The target is a DUF2218 domain-containing protein from Vogesella, and the sequence used here may be a single domain of it.

Target sequence: MIHYHALVATPHAGTYLFKLCKHFARKVPVEFDAQRGQVCFPYGNCVLESDAAGLRLRSSGESLAQVQQVMAVLDSHLALITRQAPLQIVWQPD

The site is largely helical, centred on the stretch from Leu64 to Leu80 and bordered by another helical segment, strands and loops. The binder is a nanobody (VHH).

Starting design: EVQLVESGGGVVQPGGSLRLSCAASGFTLRFLAMYWYRQAAGIERELIASILASGTILYVDSVKGRFTISRDNSENTMYLQMNSLRAEDTGLYYCARLDVDRLGYDVNDQNGLLYWGQGTLVTVSS

This is the structural model for those sequences.
Amino acid sequence: MIHYHALVATPHAGTYLFKLCKHFARKVPVEFDAQRGQVCFPYGNCVLESDAAGLRLRSSGESLAQVQQVMAVLDSHLALITRQAPLQIVWQPD
Amino acid sequence: EVQLVESGGGVVQPGGSLRLSCAASGFTLRFLAMYWYRQAAGIERELIASILASGTILYVDSVKGRFTISRDNSENTMYLQMNSLRAEDTGLYYCARLDVDRLGYDVNDQNGLLYWGQGTLVTVSS
């Protein structure tokens, strides 16, 4: 299992967590509350956590291609949500 | 309509270099993950490099240090600089774009999650 993580520094972490989880729940299994979400893609998983530092993302997959797909999906959806106030996302391997 | 057009393939000697281009139209490249795949004869397409919307760049180990992915958002074009080419790099090279609306498909259905170009052929032979 390959893992990557990122911290997205924002005062709007809870709002973004809600928007992402609500959107993904239309397509894939998602469990979430105000502080934590888990999105189960066919190719991997993403755990989202909101706190005072921002939105924490942890992506996982069984292959590099799979975890890259999870990260790409999160990146593109965040970029679309925040296009008027772009956020800095830096993915790091665990 | 979404279009991806690869160019820059050709025949080159081992140790040589090529620069591939992927010109995108019908969408703004910087908001979407972009990929390079290659396909050798008789083998499934394999991911070799990606550049995510965030600017995060990922390479598979077999090309790391030799290939460089980049993009020019003002020209809506992605590039792959390939150096120190080897015979095993021979194949059809495709650029691809993430389809953000198709989350439910498994990883083995690359056509279901990606929009593909037509490919450009790279031949490394002496």

Residues are numbered sequentially along each chain, not by an antibody scheme. All structures and binding changes are computed predictions, with nothing measured at the bench. Each round applies mutations to the baseline, meaning the best binder design so far.

## Round 1: Leu58 to Phe

Leu58, in the binder's CDR2, rests against target Tyr4 and Gln68. The Phe variant's affinity is estimated to be far higher than that of the starting design, and it becomes the baseline. Phe58 keeps those contacts and also reaches target Met71. The larger, flat ring probably covers a nonpolar patch that leucine only partly fills.

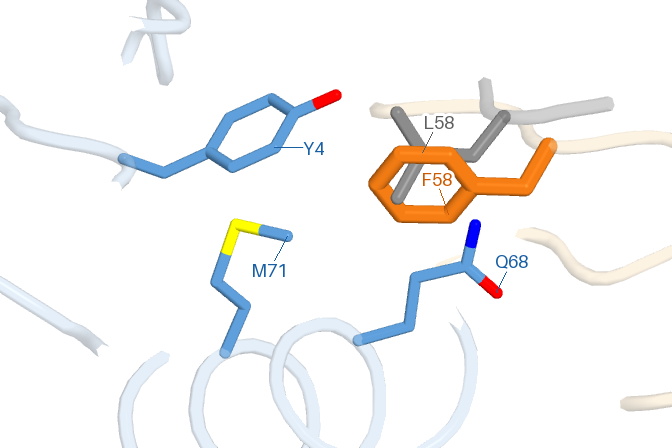
Leu58 to Phe beside target Tyr4, Gln68 and Met71, with the old side chain gray, the new one orange and target residues blue. The close-ups each come from a single predicted structure, whose polar contacts are dashed; some don't hold up in repeat predictions, and the text doesn't count them.

## Round 2: Phe58 to Leu, Val100 to Ile, Val107 to Tyr

Binder Phe58 lies against target Tyr4, Gln68 and Met71. In CDR3, Val100 meets target His77 and Val107 meets target Tyr43. Compared with the baseline, the binder carrying these mutations shows a predicted loss of affinity, and none is kept.

Ile100 adds target Ser76, Tyr107 moves to target Phe41, and binder Tyr35 and Leu47 gain contacts around target Gln68. However, position 58 loses Met71, and CDR3 loses its backbone hydrogen bonds to target Lys27 and Tyr43. These losses may outweigh the added packing.

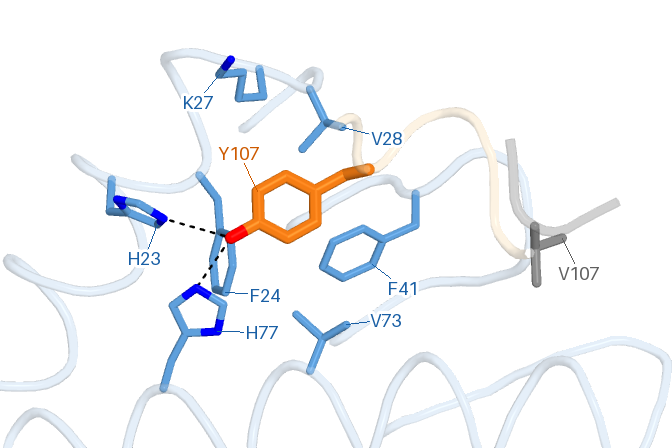
Val107 to Tyr, with the old binder laid onto the new pose and target residues including Phe24, Lys27 and Phe41.

## Round 3: Ala53 to Gly, Gly104 to Tyr

Ala53 in CDR2 contacts target Asp75, while Gly104 in CDR3 grazes target Val28 and Pro42. Built from the baseline, this variant is predicted to be much the weaker binder and is dropped. It cannot be placed reliably on the target, so its contacts are unknown. Losing the alanine methyl may cost packing, or tyrosine may disrupt a turn that needs glycine's flexibility.

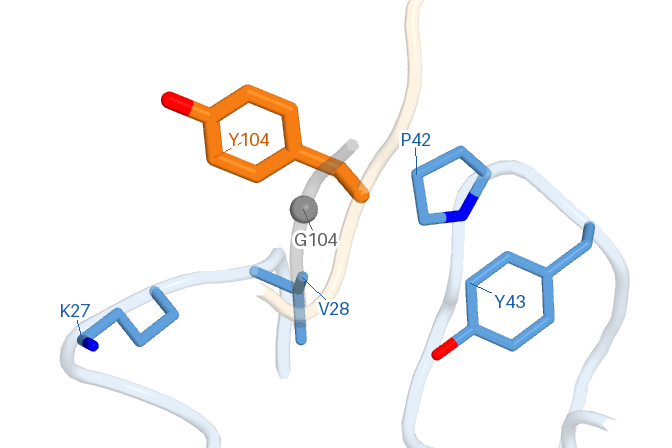
Gly104 to Tyr with target Lys27, Val28, Pro42 and Tyr43.

## Round 4: Leu32 to Ile, Ala33 to Ile, Tyr105 to Trp

In CDR1, Leu32 brushes target Ser76, and Ala33 sits against target Ala72 with a backbone hydrogen bond to Ser76. Tyr105 in CDR3 lightly touches target Pro42 and Tyr43. The combination is flagged as probably far looser than the baseline in prediction, and is set aside. No dependable complex emerges. A branched isoleucine may crowd the helix where Ala33 fits closely, though either of the other mutations could contribute.

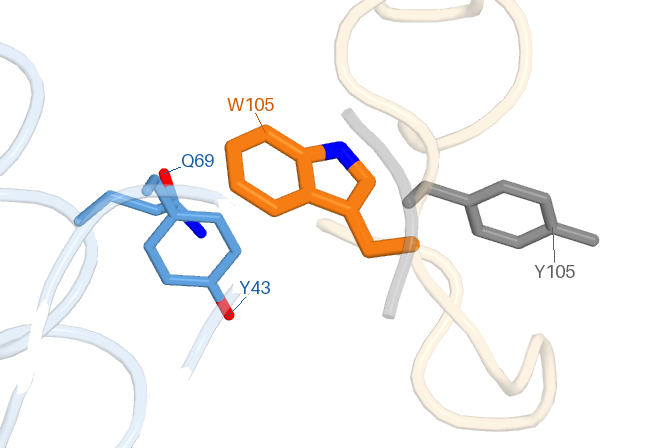
Tyr105 to Trp, laid onto the earlier design's pose, with target Tyr43 and Gln69.

## Round 5: Ala33 to Ser, Leu98 to Tyr

Binder Ala33 contacts target Ala72 and Ser76, and Leu98 in CDR3 lies against target Ala72 and Val73. The pair is annotated as strongly affinity-reducing in the prediction, so the baseline stands. The variant's placement is uncertain. Both mutations bring a hydroxyl and extra volume toward a small nonpolar surface, which may offer neither room nor a hydrogen-bond partner.

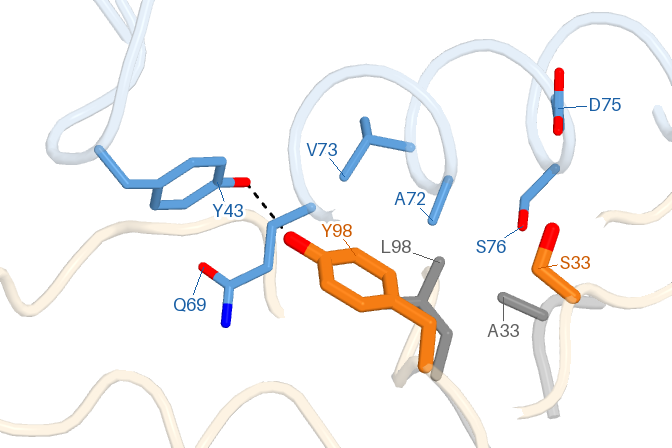
Leu98 to Tyr and Ala33 to Ser with target residues including Ala72, Val73 and Ser76.

## Round 6: Phe58 to Leu, Gly104 to Asp

Binder Phe58 covers target Tyr4, Gln68 and Met71, while Gly104 just reaches target Val28 and Pro42. The variant's affinity is estimated to be far lower than the baseline's, and it is discarded. Leu58 retains only Gln68. Asp104 comes near target Lys27 without a clear salt bridge, and binder Leu113 gains contact with target Tyr43. Given round 1, losing the ring could explain the drop, leaving the aspartate's effect unresolved.

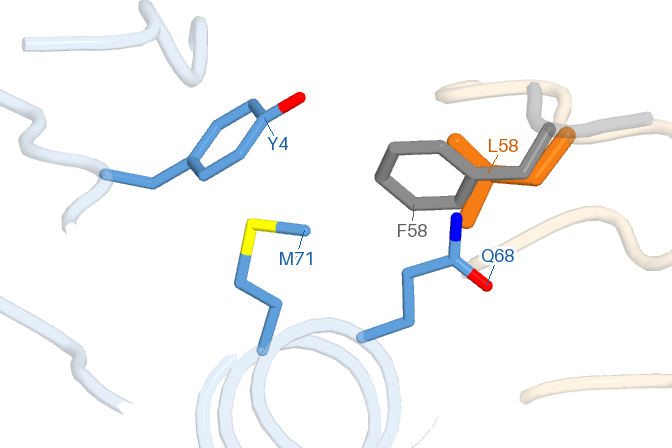
Phe58 to Leu with target Tyr4, Gln68 and Met71.

## Round 7: Asp106 to Ser, Val107 to Ile

In CDR3, Asp106 has no consistent contact with the target, and Val107 leans on target Tyr43. Compared with the baseline, the binder carrying both mutations shows a predicted gain in affinity, and both are carried forward.

Ile107 now lies against target Gln69 and forms a backbone hydrogen bond with it, whereas Ser106 only skims Tyr43 and Gln69. Better seating of the loop against the helix is a plausible reason, although neither mutation is tested alone.

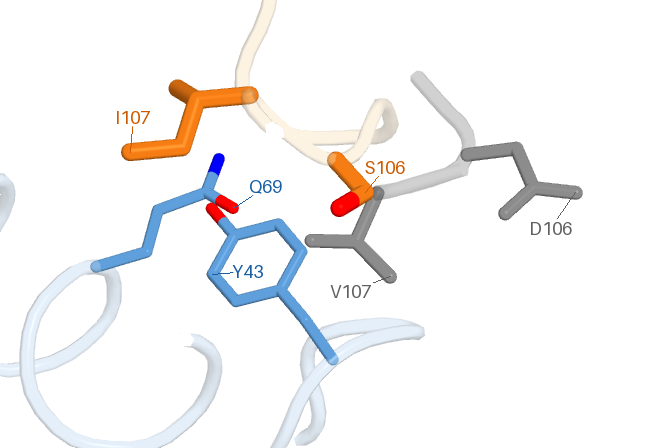
Val107 to Ile and Asp106 to Ser with target Tyr43 and Gln69, the old binder laid onto the new pose.

## Round 8: Leu52 to Trp, Asn108 to Ala

Leu52 in CDR2 nestles against target Met71, Ala72 and Asp75, while Asn108 in CDR3 has marginal contact with target Ala65. This variant of the baseline is modelled as by far the weaker binder and is not kept. It has no trustworthy bound arrangement. Tryptophan may be too large for the space against the helix, though the loss of Asn108 could also matter.

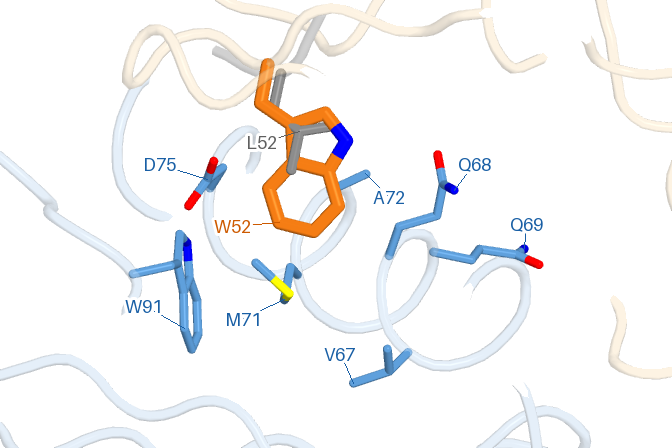
Leu52 to Trp, laid onto the earlier design's pose, with target residues including Met71, Ala72 and Asp75.

## Round 9: Leu52 to His

Binder Leu52, against target Met71, Ala72 and Asp75, now changes alone. The prediction flags histidine as probably much looser than the baseline, and leucine stays. No reliable pose is found, but the loss belongs to this position. A rigid, polar ring is likely a poor substitute for an aliphatic side chain on the methionine and alanine surface.

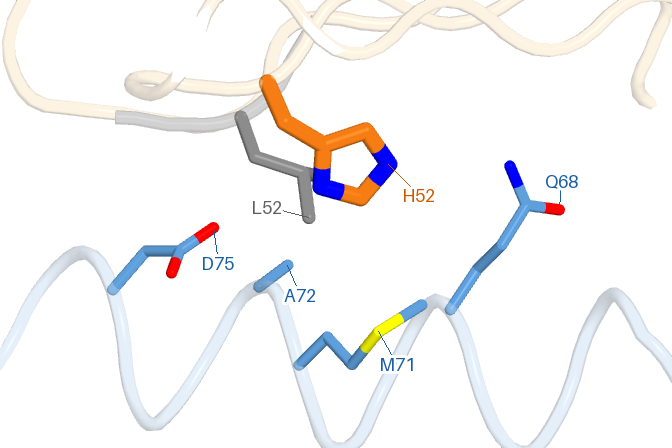
Leu52 to His with target Gln68, Met71, Ala72 and Asp75.

## Round 10: Leu32 to Tyr

Leu32 in CDR1 makes only glancing contact with target Ser76. The computed annotation for tyrosine is affinity-enhancing, and it joins the baseline. Tyr32 settles against target Leu80. Its longer aromatic side chain appears to extend the interface to a hydrophobic spot at the end of the helix.

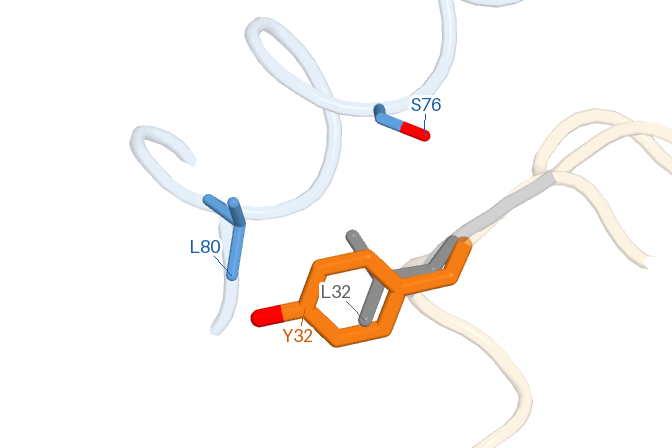
Leu32 to Tyr with target Ser76 and Leu80.

## Round 11: Ser106 to Gln

In the current baseline, Ser106 in CDR3 rests on target Tyr43. The Gln variant's affinity is estimated to be close to that of the baseline, which stays unchanged. Gln106 touches the same tyrosine and finds no new partner, suggesting that extra length adds little here.

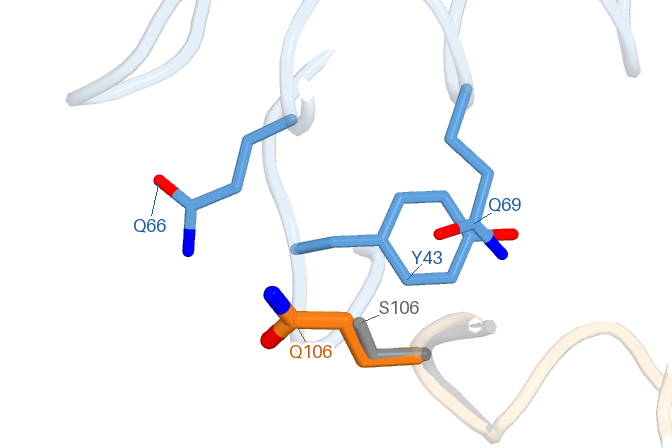
Ser106 to Gln with target Tyr43, Gln66 and Gln69.

## Round 12: Val100 to Ile, Leu103 to Pro, Ser106 to Asp

All these positions are in CDR3. Val100 contacts target His77, including through a backbone hydrogen bond. Leu103 sits among target Phe24, Lys27, Phe41 and Val73 and has a backbone hydrogen bond to target Tyr43, which binder Ser106 also touches. Relative to the baseline, the binder carrying this set shows a computed gain in affinity and becomes the new baseline.

Ile100 keeps its hold on His77 and adds target Ser76. Pro103 preserves leucine's contacts except Val73, Asp106 stays on Tyr43, and binder Leu98 loses target Ala72. Proline may stiffen the loop in its bound shape while isoleucine adds packing. No single mutation can take the credit, and Ile100 also appears in the losing combination of round 2.

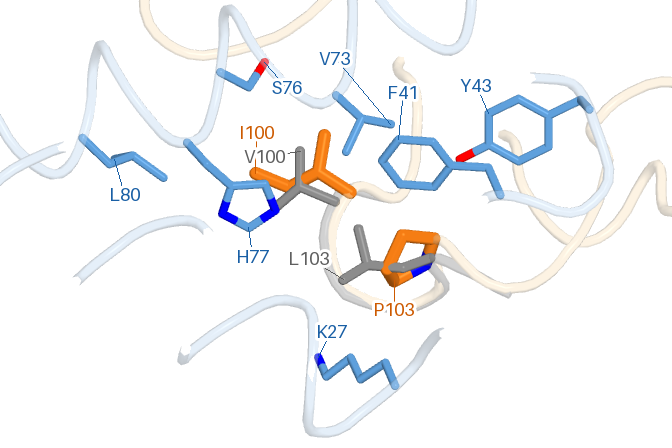
Leu103 to Pro and Val100 to Ile with target residues including Lys27, Phe41, Tyr43, Ser76 and His77.

## Round 13: Ile100 to Pro, Asp106 to Pro

Binder Ile100 lies along target Ser76 and His77, and Asp106 meets target Tyr43. Built from the baseline, the double proline variant is predicted to be neither stronger nor weaker, and is not adopted. Pro100 gives up packing against His77 but keeps the backbone hydrogen bond and the Ser76 contact, while Pro106 remains on Tyr43. The loop's shape seems compatible with proline at these positions, without a net benefit.

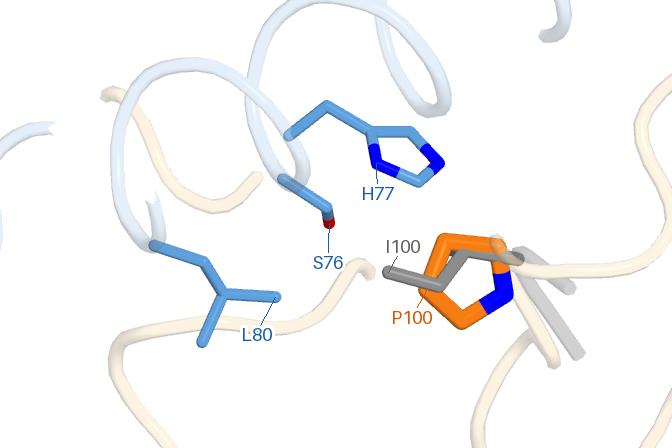
Ile100 to Pro with target Ser76, His77 and Leu80.

## Round 14: Leu52 to Glu

Binder Leu52 now contacts target Met71 and Ala72. Glutamate is flagged with a prediction of far looser binding than the baseline, and is rejected. The complex is too uncertain to read contacts from. A carboxylate would probably be costly to bury on this nonpolar patch and may be repelled by target Asp75. As with histidine, the result suggests a need for an aliphatic fit.

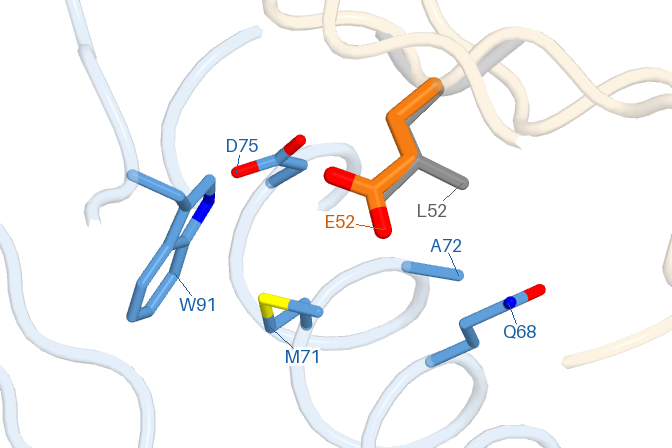
Leu52 to Glu, laid onto the earlier design's pose, with target residues including Met71, Ala72 and Asp75.

## Round 15: Phe31 to Arg

Phe31 in CDR1 lies against target Ala79, Leu80 and Arg83, with a backbone hydrogen bond to Ser76. Arginine is annotated as sharply reducing predicted affinity, so phenylalanine remains. The variant has no convincing placement. The mutation likely removes hydrophobic cover from the helix end while putting a positive charge beside target Arg83.

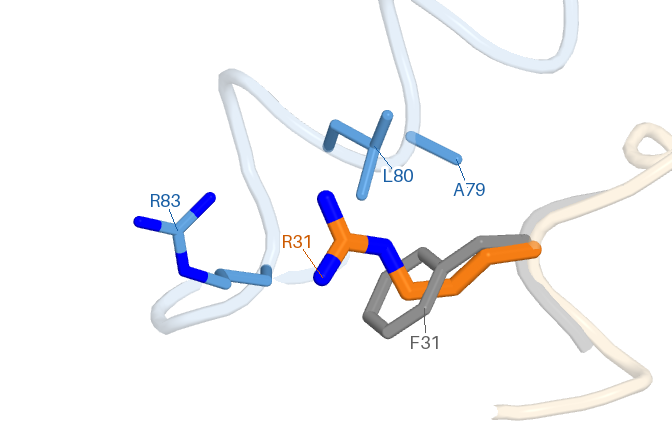
Phe31 to Arg, laid onto the earlier design's pose, with target Ala79, Leu80 and Arg83.

## Round 16: Phe31 to Ser, Tyr35 to Ala

Binder Phe31 covers target Ala79, Leu80 and Arg83, while Tyr35, also in CDR1, scarcely reaches target Ala72. The variant's affinity is estimated to be far below the baseline's, and neither mutation is kept. Its bound position cannot be established. Serine probably cannot replace the ring's nonpolar surface, consistent with round 15, but removing Tyr35 may also unsettle the nanobody's own packing.

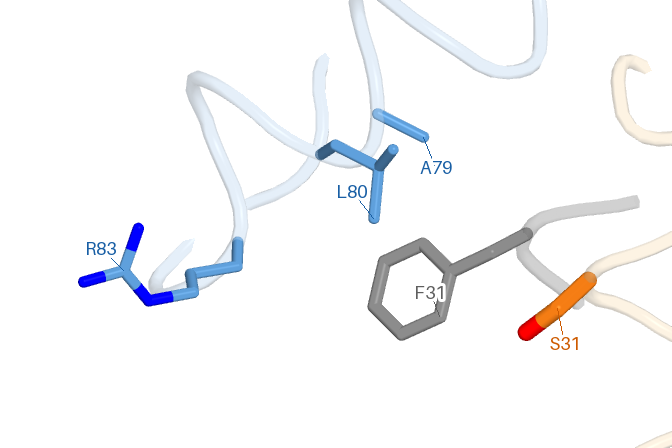
Phe31 to Ser with target Ala79, Leu80 and Arg83.

## Round 17: Phe58 to Gln

Binder Phe58 now spans target Tyr4, Leu64, Gln68 and Met71. Compared with the baseline, the binder carrying glutamine shows a large predicted loss of affinity, and phenylalanine is retained.

Gln58 contacts and hydrogen-bonds to Gln68 but loses the rest of the patch. Elsewhere, binder Leu52 regains target Asp75 and binder Leu98 regains target Ala72. These gains apparently cannot replace the ring's broad packing, in line with the results for leucine at this position.

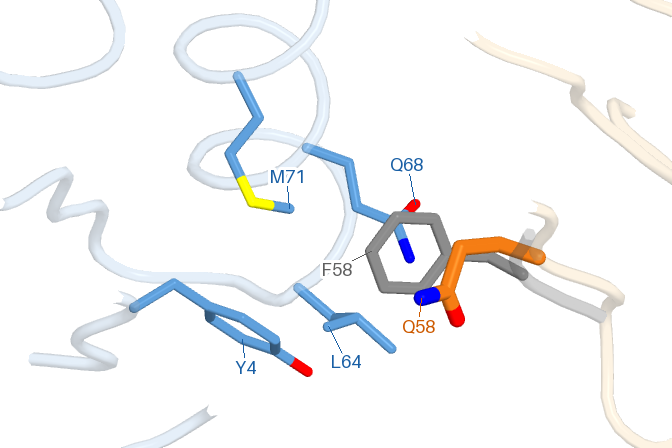
Phe58 to Gln with target Tyr4, Leu64, Gln68 and Met71.

## The resulting design

The best design overall is the baseline from round 12. It differs from the start by Leu32 to Tyr, Leu58 to Phe, Val100 to Ile, Leu103 to Pro and Val107 to Ile, with position 106 back at aspartate. Its interface is modelled with confidence, and its predicted binding is far better than that of the starting design.

Final design: EVQLVESGGGVVQPGGSLRLSCAASGFTLRFYAMYWYRQAAGIERELIASILASGTIFYVDSVKGRFTISRDNSENTMYLQMNSLRAEDTGLYYCARLDIDRPGYDINDQNGLLYWGQGTLVTVSS

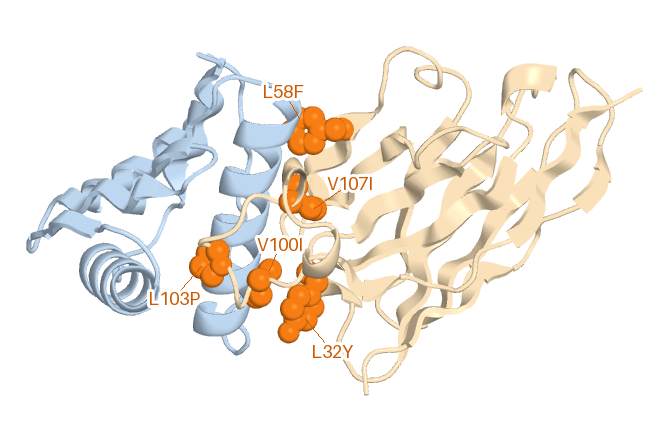
The whole final complex, with the target pale blue, the binder pale orange and side chains that differ from the start as orange spheres.

## What this target wants

The predictions favor hydrophobic cover along the target's main helix. The clearest preferences in the binder are an aromatic Phe58 over target Tyr4, Leu64, Gln68 and Met71, an aliphatic Leu52 against target Met71 and Ala72, and Phe31 against target Ala79, Leu80 and Arg83. Tyrosine is preferred to leucine at binder position 32, probably for its reach.

In CDR3, the favored design combines Ile100, Pro103 and Ile107, though each is supported only as part of a group of mutations. This loop makes backbone hydrogen bonds to target Lys27, Tyr43, Gln69 and His77, so its shape looks worth preserving. Binder position 106 appears permissive, accommodating Asp, Ser, Gln and Pro. In CDR2, the small polar Ser50 and Ser54 hydrogen-bond to target Gln68 and Asp75 respectively, but neither is tested by mutation.

The predictions disfavor giving up the rings at binder positions 31 and 58, or placing polar or charged side chains at 52. Added bulk at 33, 52, 98 and 104 also warrants caution, although that evidence comes from combined mutations.